Nanobody variants against a bacterial S23 ribosomal protein

The nanobody covers a mostly helical surface of the bacterial S23 ribosomal protein, where a patch of aromatic and nonpolar side chains is bordered by acidic ones.

Target sequence: MSFHEHKLWQEAYVALMDTHEALEGDFEDPEEEIVQQVLESATTLSAKIADGLSRLDRRFGRQILLDAVGMVAVVRTHLAVAWGRGLVTDETFRALDGKYDALGIALQQTR

Starting nanobody: ELQLVESGGGLVQAGGSLTVSCAASGFTSNIYMMGWSRQAPGKERELVAMIDEDGQTFYADTVEGRFTISRDNAKNTLYLQMNSLKPEDTAMYYCVAFQSVERSGKQRYYAYWGQGTQVTVSG

Backbone model:
């Protein structure tokens, strides 16, 4: 089964797409760097989940997915910085942050 | 600098078929993923389908089995074949592309959307 077919990856990808949409626009520094930190961390999280789901060794794959829980926290931190700088609305921040929180819970439950 | 232009939308009867396309132009290097999203009036934009650079595909549950995404890399064109259309599929359909480029030793991440093409399913 391709990792694309797994609900964990699909949820991560949906969150990533929503994150890009929320930060859509032409930004200049320093805001562009803040935006790119969010996008880089969110992209890296999705790639980490794909990596974990792709491993033939299921125990090793599960460990990769558990490590991704920490990467969820990194994404949420960068998103909070963008929110604190006014780059997303309160409503958008809460919606995105909630999606990443749910993803983190799902990652922990995949044993 | 990457530009996306959708076409092929229109009015179709429920149960019918339609293919929409998306032409990419400008700086088309390093596109690692493309897809389709849609937005119905009064609703948030939702993912419909996506395809990566290796041809692997993903579909939303609401369209799986009915829609097929494909990509012609030589023409930089993305397609969405929509079969068994339902009134619920009525929406503006947007092409999206995800690009990762290196600038000043750092990877930079961009997403681009087109202006959309309207699909209306009657009946």
């Amino acid at each position: 089964m391709s990792f694309h077919e797994h609900k964990l990856w699909q949820e991560a990808y949906v969150a990533l797409m929503d994150t890009h949409e929320a930060l859509e626009g032409d930004f200049e520094d320093p805001e562009e760097e803040i935006v790119q930190q969010v996008l880089e961390s969110a992209t890296t999280l999705s790639a980490k989940i794909a990596d974990g789901l792709s491993r033939l060794d299921r125990r090793f794959g599960r460990q990769i997915l558990l490590d991704a829980v920490g990467m969820v926290a990194v994404v949420r931190t960068h998103l909070a910085v963008a929110w604190g700088r006014g780059l997303v609305t309160d409503e958008t921040f809460r919606a995105l942050d909630g999606k990443y929180d749910a993803l983190g819970i799902a990652l922990q439950q995949t044993r | 600098e990457l530009q996306l232009v959708e076409s092929g939308g229109g009015l179709v009867q429920a149960g019918g078929s339609l293919t929409v396309s998306c032409a990419a132009s400008g700086f088309t290097s390093n596109i690692y993923m493309m897809g389709w999203s849609r937005q119905a009036p009064g609703k948030e934009r939702e993912l419909v389908a996506m395809i990566d650079e290796d041809g692997q595909t993903f579909y939303a549950d609401t369209v799986e089995g009915r829609f097929t995404i494909s990509r012609d890399n030589a023409k930089n064109t993305l397609y969405l074949q929509m079969n068994s259309l339902k009134p619920e599929d009525t929406a503006m359909y947007y092409c999206v592309a995800f690009q990762s480029v290196e600038r000043s030793g750092k990877q930079r991440y961009y997403a681009y959307w087109g202006q959309g093409t309207q699909v209306t399913v009657s009946g």

All structures and binding outcomes here come from computation, and none has been measured. Numbering is sequential along each chain and follows no antibody scheme.

At the start, binder M33, L47, M50 and F58 gather around target W9 and Y13, while CDR3 reaches across target H20 toward the helix bearing E33, Q36 and T43. Each round makes one or more swaps in the incumbent, the best binder so far, and is judged against it.

Round 1. Y109P is predicted to diminish binding greatly. Binder Y109, in CDR3, lies against target L39, E40 and T43 and has a backbone hydrogen bond to Q36. Proline removes the aromatic ring and constrains the backbone, so it may disturb both interactions, though the variant cannot be placed reliably.

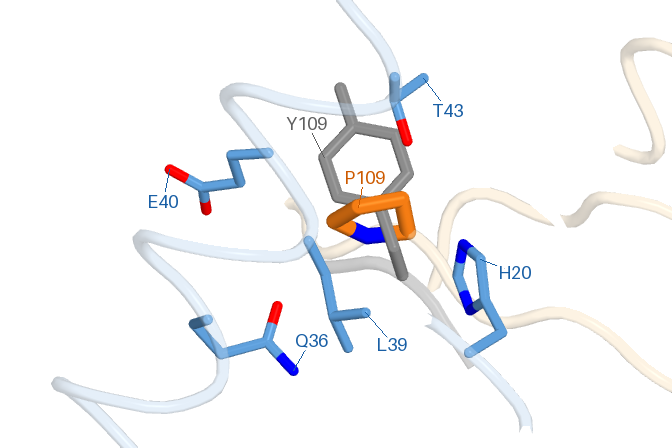
Y109P beside target Q36, L39, E40 and T43, with the old side chain gray, the new one orange and target residues blue. Dashes in these pictures mark polar contacts in a single prediction; the text follows the consensus of the predictions, so the two can differ.

Round 2. With Y109L, predicted affinity decreases sharply. No dependable pose emerges, but leucine is nonpolar and has an ordinary backbone, which suggests that hydrophobicity alone cannot replace the ring against target L39, E40 and T43.

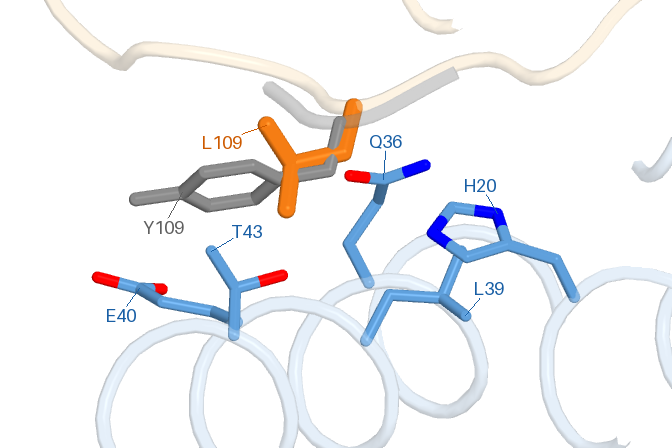
Y109L near target L39, E40 and T43.

Round 3. The Y109S variant is predicted to bind far more weakly. Its contacts are uncertain. Serine retains a hydroxyl but is probably too short to cover the stretch of target helix that tyrosine does.

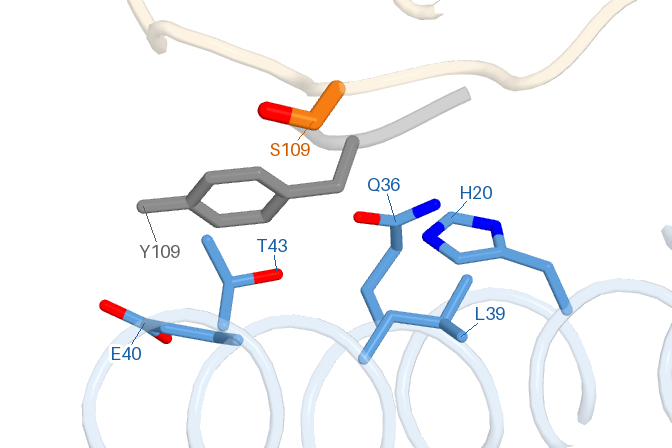
Y109S overlaid on the incumbent's pose, with target Q36, L39 and T43.

Round 4. F98W decreases predicted affinity. Binder F98, in CDR3, sits among target Y13, M17 and H20. The larger indole may crowd this site, although there is no trustworthy pose to confirm it.

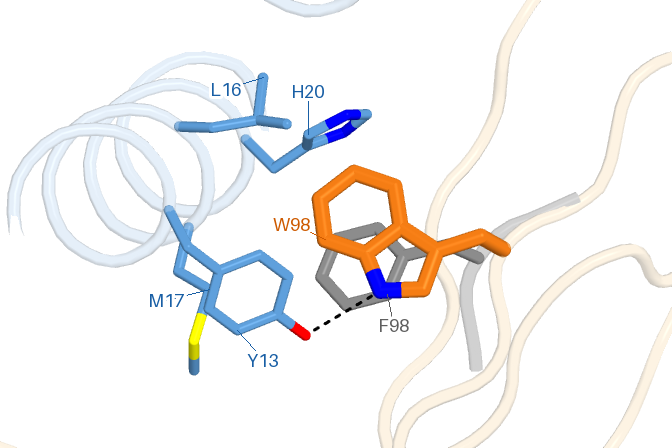
F98W among target Y13, L16, M17 and H20.

Round 5. M50I+K106N+R108S is predicted to diminish binding severely. Binder M50, in CDR2, rests on target W9 and Y13, while K106 and R108 in CDR3 both form salt bridges with target E33. The variant's placement is unresolved, and either the branched isoleucine or the lost positive charges could be responsible.

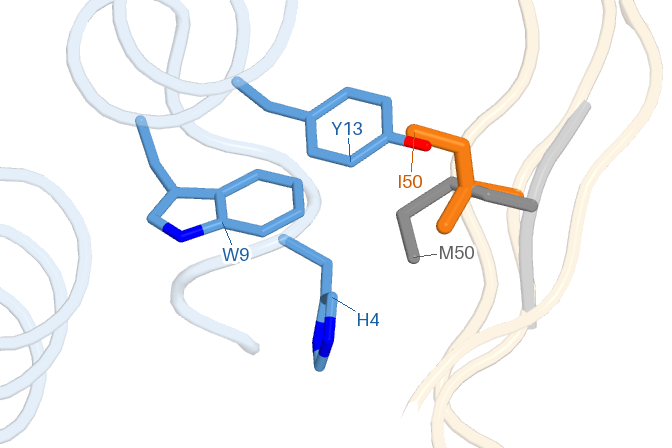
M50I overlaid on the incumbent's pose, beside target W9 and Y13.

Round 6. The A111V variant is predicted to bind more weakly. Binder A111, in CDR3, touches target H20. Valine branches close to the backbone and may fit awkwardly against that ring, but its contacts cannot be assigned.

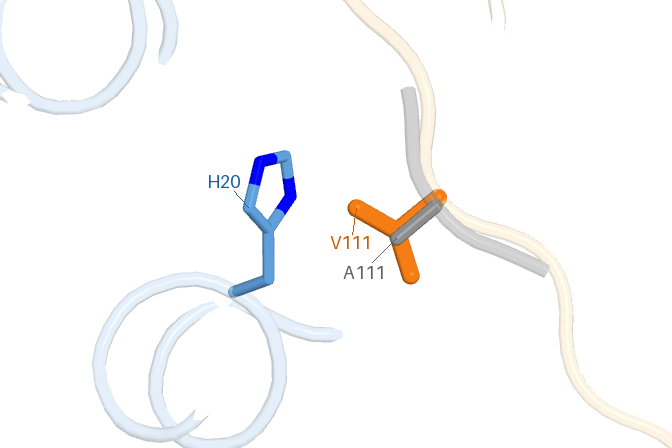
A111V superimposed on the incumbent's pose, next to target H20.

Round 7. R108S+Y110P+A111L brings a large decrease in predicted affinity. It removes the arginine paired with target E33, puts proline where binder Y110 grazes target H20, E32 and Q36, and adds bulk beside H20. With no reliable pose and simultaneous swaps, the causes cannot be separated.

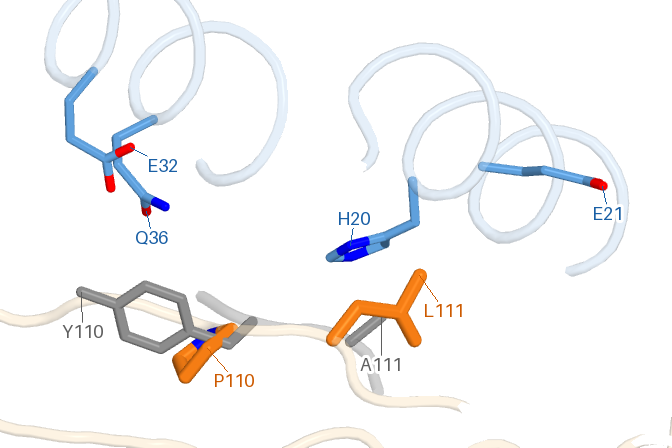
A111L and Y110P on the incumbent's pose, with target H20, E21, E32 and Q36.

Round 8. Y109V is predicted to diminish binding greatly, so the starting design remains the incumbent. Like proline, leucine and serine, valine leaves the complex poorly defined. Together they suggest that target L39, E40 and T43 suit a broad aromatic side chain.

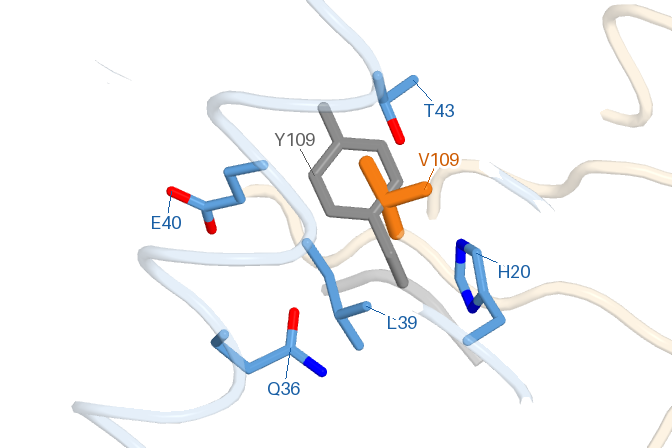
Y109V facing target Q36, L39, E40 and T43.

Round 9. A111R is predicted to boost binding greatly, and the variant becomes the incumbent. Arginine keeps alanine's contact with target H20 and reaches a salt bridge with E24, in a target loop. A slender stem with a charged tip plausibly offers what valine cannot. The pose also shifts: binder Y32 meets target T43, binder L47 meets W9, and binder Q56 hydrogen-bonds to the backbone of A50. Binder R45 loses its salt bridge with target E21, while binder F58 and W113 leave target Q10 and H20, respectively. The gain may therefore reflect more than the new charge pair.

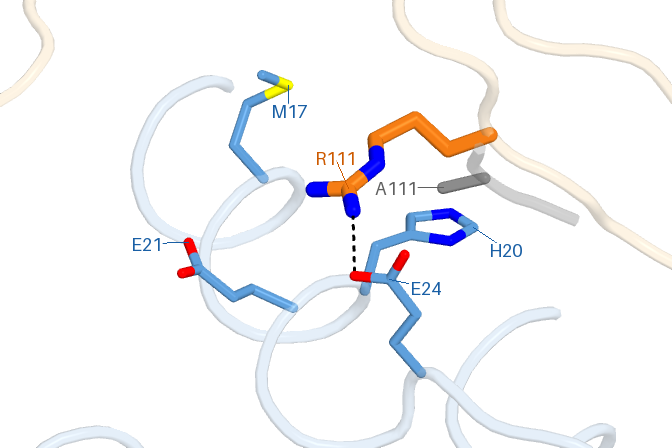
A111R with target M17, H20, E21 and E24.

Round 10. With F58L, predicted affinity decreases. Binder F58, in CDR2, now nestles among target M1, W9, A50 and L53. Leucine touches the same residues but may fill the space less fully. Elsewhere, binder M33 loses target Y13, and binder Q56 loses its hydrogen bond to A50.

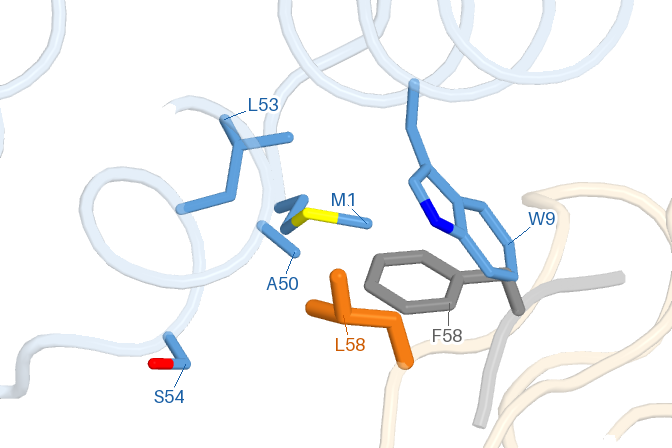
F58L among target M1, W9, A50 and L53.

Round 11. The M33V+F58L+Y110W variant is predicted to bind much more weakly. In CDR1, valine makes no lasting contact where methionine reaches target Y13. Binder L58 misses target L53, binder W110 only brushes H20 as tyrosine does, and the hydrogen bond from binder Q56 disappears. The drop exceeds that of F58L alone, suggesting a further cost from one or both other swaps.

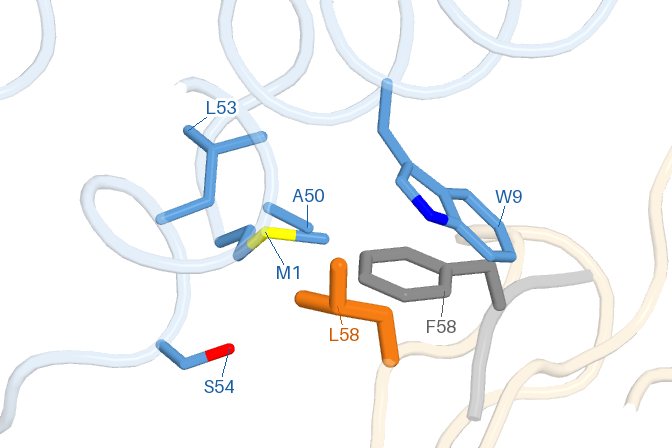
F58L beside target M1, W9, A50 and L53.

Round 12. With M33L+Q56R+K106R, predicted affinity increases, and all three swaps pass into the incumbent. Binder L33 keeps the contact with target Y13, although binder L47 loses its own. In CDR2, R56 trades the hydrogen bond to target A50 for a salt bridge with D51 and still touches S54. Binder R106 retains the salt bridge with target E33 and also lies against it. The new charge pair is a plausible contributor, but no swap is tested alone.

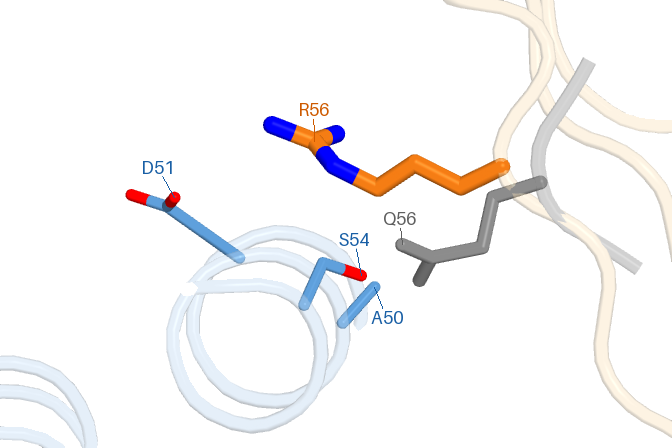
Q56R near target A50, D51 and S54.

Round 13. F98I is predicted to diminish binding sharply. Isoleucine touches target L16, M17 and H20, just as phenylalanine now does. Binder L47 loses target W9 and gains Y13, binder M50 gains target M17 as W113 loses it, and binder R56 adds a hydrogen bond to target S54. These exchanges do not explain so large a drop; the ring's flat shape may matter.

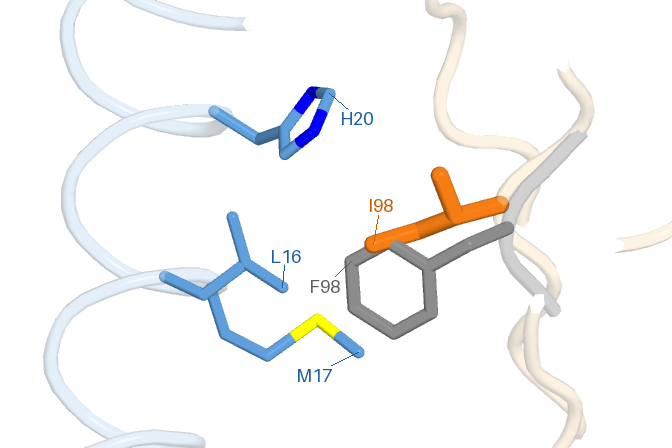
F98I against target L16, M17 and H20.

Round 14. D52F+F58R+R111L decreases predicted affinity steeply. Binder D52, in CDR2, only skims target A50, but F58 occupies the largely nonpolar site around target W9, Y13 and L53, and R111 pairs with E24. Placing a charge in that site and removing the salt bridge could both be costly, though the new contacts are unknown.

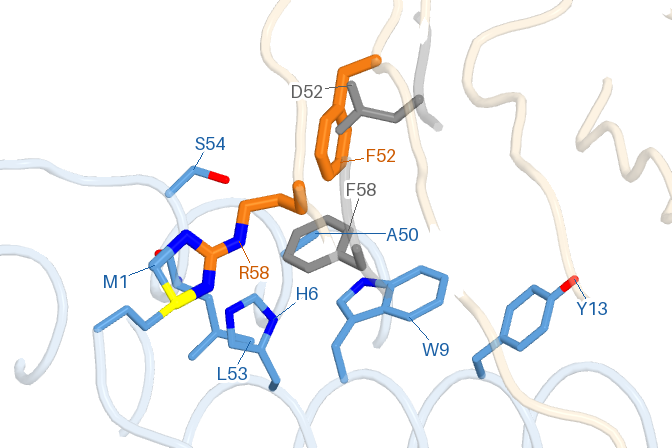
F58R and D52F with target W9, Y13, A50 and L53.

Round 15. R108K leaves predicted affinity about the same, and the incumbent stays. Lysine keeps the salt bridge with target E32 and the contact with Q36 but gives up the bridge with E33. Binder M50 gains target M17, and binder R106 gains Q36. Either positive side chain seems to serve here.

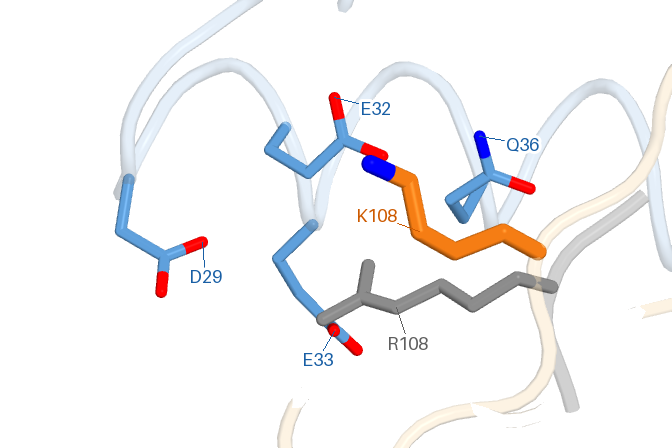
R108K near target E32, E33 and Q36.

Round 16. The R56T+F98N+R108L variant is predicted to bind far more weakly. It strips the charges that pair with target D51, E32 and E33, and replaces the ring against L16, M17 and H20 with a small amide. No credible pose results, and any of the swaps may contribute.

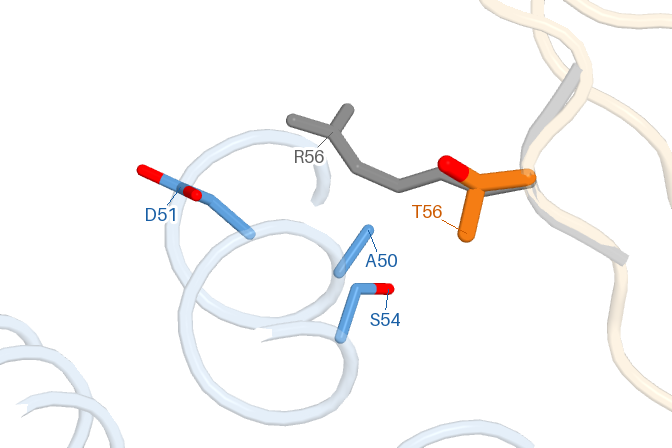
R56T overlaid on the incumbent's pose, with target A50, D51 and S54.

Round 17. L33H+F98D+Y109M is predicted to diminish binding greatly. The residue facing target Y13 becomes more polar, the ring by L16 and M17 becomes an acid, and the ring by L39 becomes a flexible chain. The pose is uncertain and the effects are inseparable, but the result agrees with the earlier sensitivity of binder positions 98 and 109.

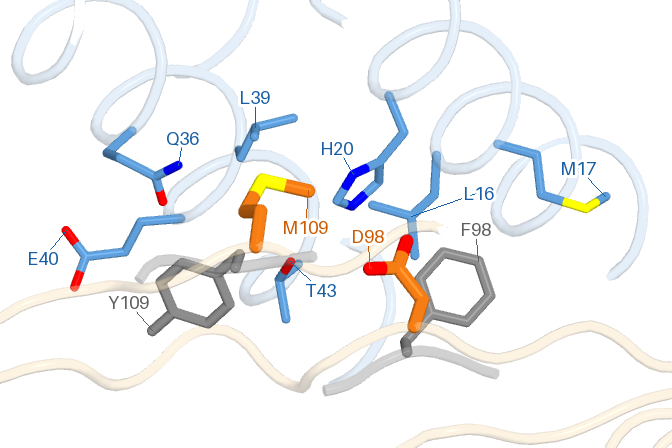
Y109M and F98D on the incumbent's pose, with target L16, M17, L39 and T43.

Round 18. With R111T, predicted affinity decreases sharply. In the incumbent, R111 runs along target H20 and E21, hydrogen-bonds to the backbone of M17 and pairs with E24. The variant has no settled placement, and threonine presumably lacks the reach and charge to do this work.

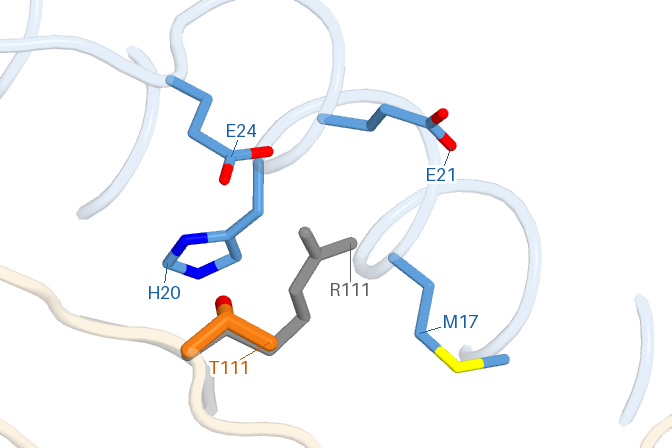
R111T superimposed on the incumbent's pose, with target M17, H20, E21 and E24.

Round 19. Y59L leaves predicted binding essentially unchanged and is not carried forward. This CDR2 position hydrogen-bonds to target H6 through its backbone with either residue, which probably explains the tolerance.

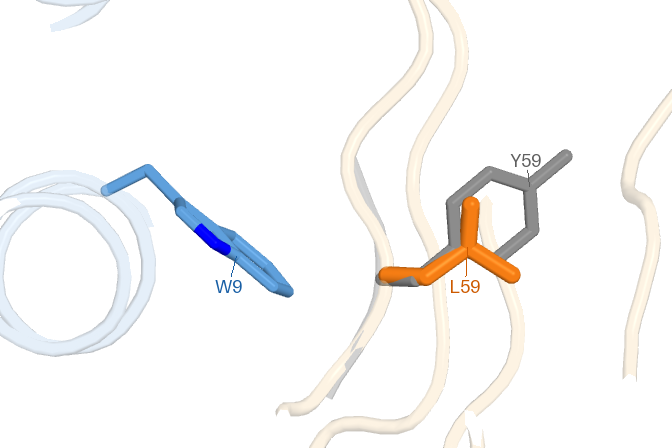
Y59L with target W9.

The best design overall is the incumbent from round 12, which carries M33L+Q56R+K106R+A111R. It has a confidently modelled interface and is predicted to bind far more tightly than the start.

Final nanobody: ELQLVESGGGLVQAGGSLTVSCAASGFTSNIYLMGWSRQAPGKERELVAMIDEDGRTFYADTVEGRFTISRDNAKNTLYLQMNSLKPEDTAMYYCVAFQSVERSGRQRYYRYWGQGTQVTVSG

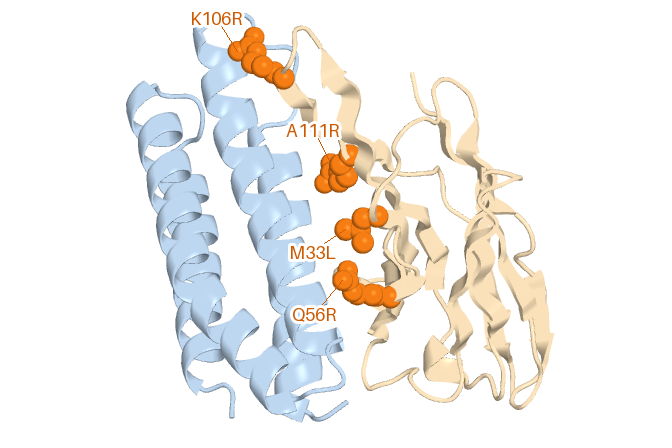
The whole final complex, with the target pale blue, the binder pale orange and side chains that differ from the start as orange spheres.

Against this target, the predictions favor aromatic rings on the helical surface: binder F58 by target W9, Y13 and L53, binder F98 by L16, M17 and H20, and binder Y109 by L39, E40 and T43. Nonpolar binder residues at 33, 47 and 50 complete the cover over target W9 and Y13.

Around that core, they favor long, positive side chains facing the target's acids. The clearest case is binder R111 reaching target E24. Binder R56 and R106, facing target D51 and E33, are supported only as part of a combined change, while position 108 accepts arginine or lysine. Position 59, which acts through its backbone, tolerates leucine.

The predictions argue against nonaromatic replacements at 58, 98 and 109, the bulkier tryptophan at 98, short branched residues at 111, and combinations that remove positive charge from the acidic border.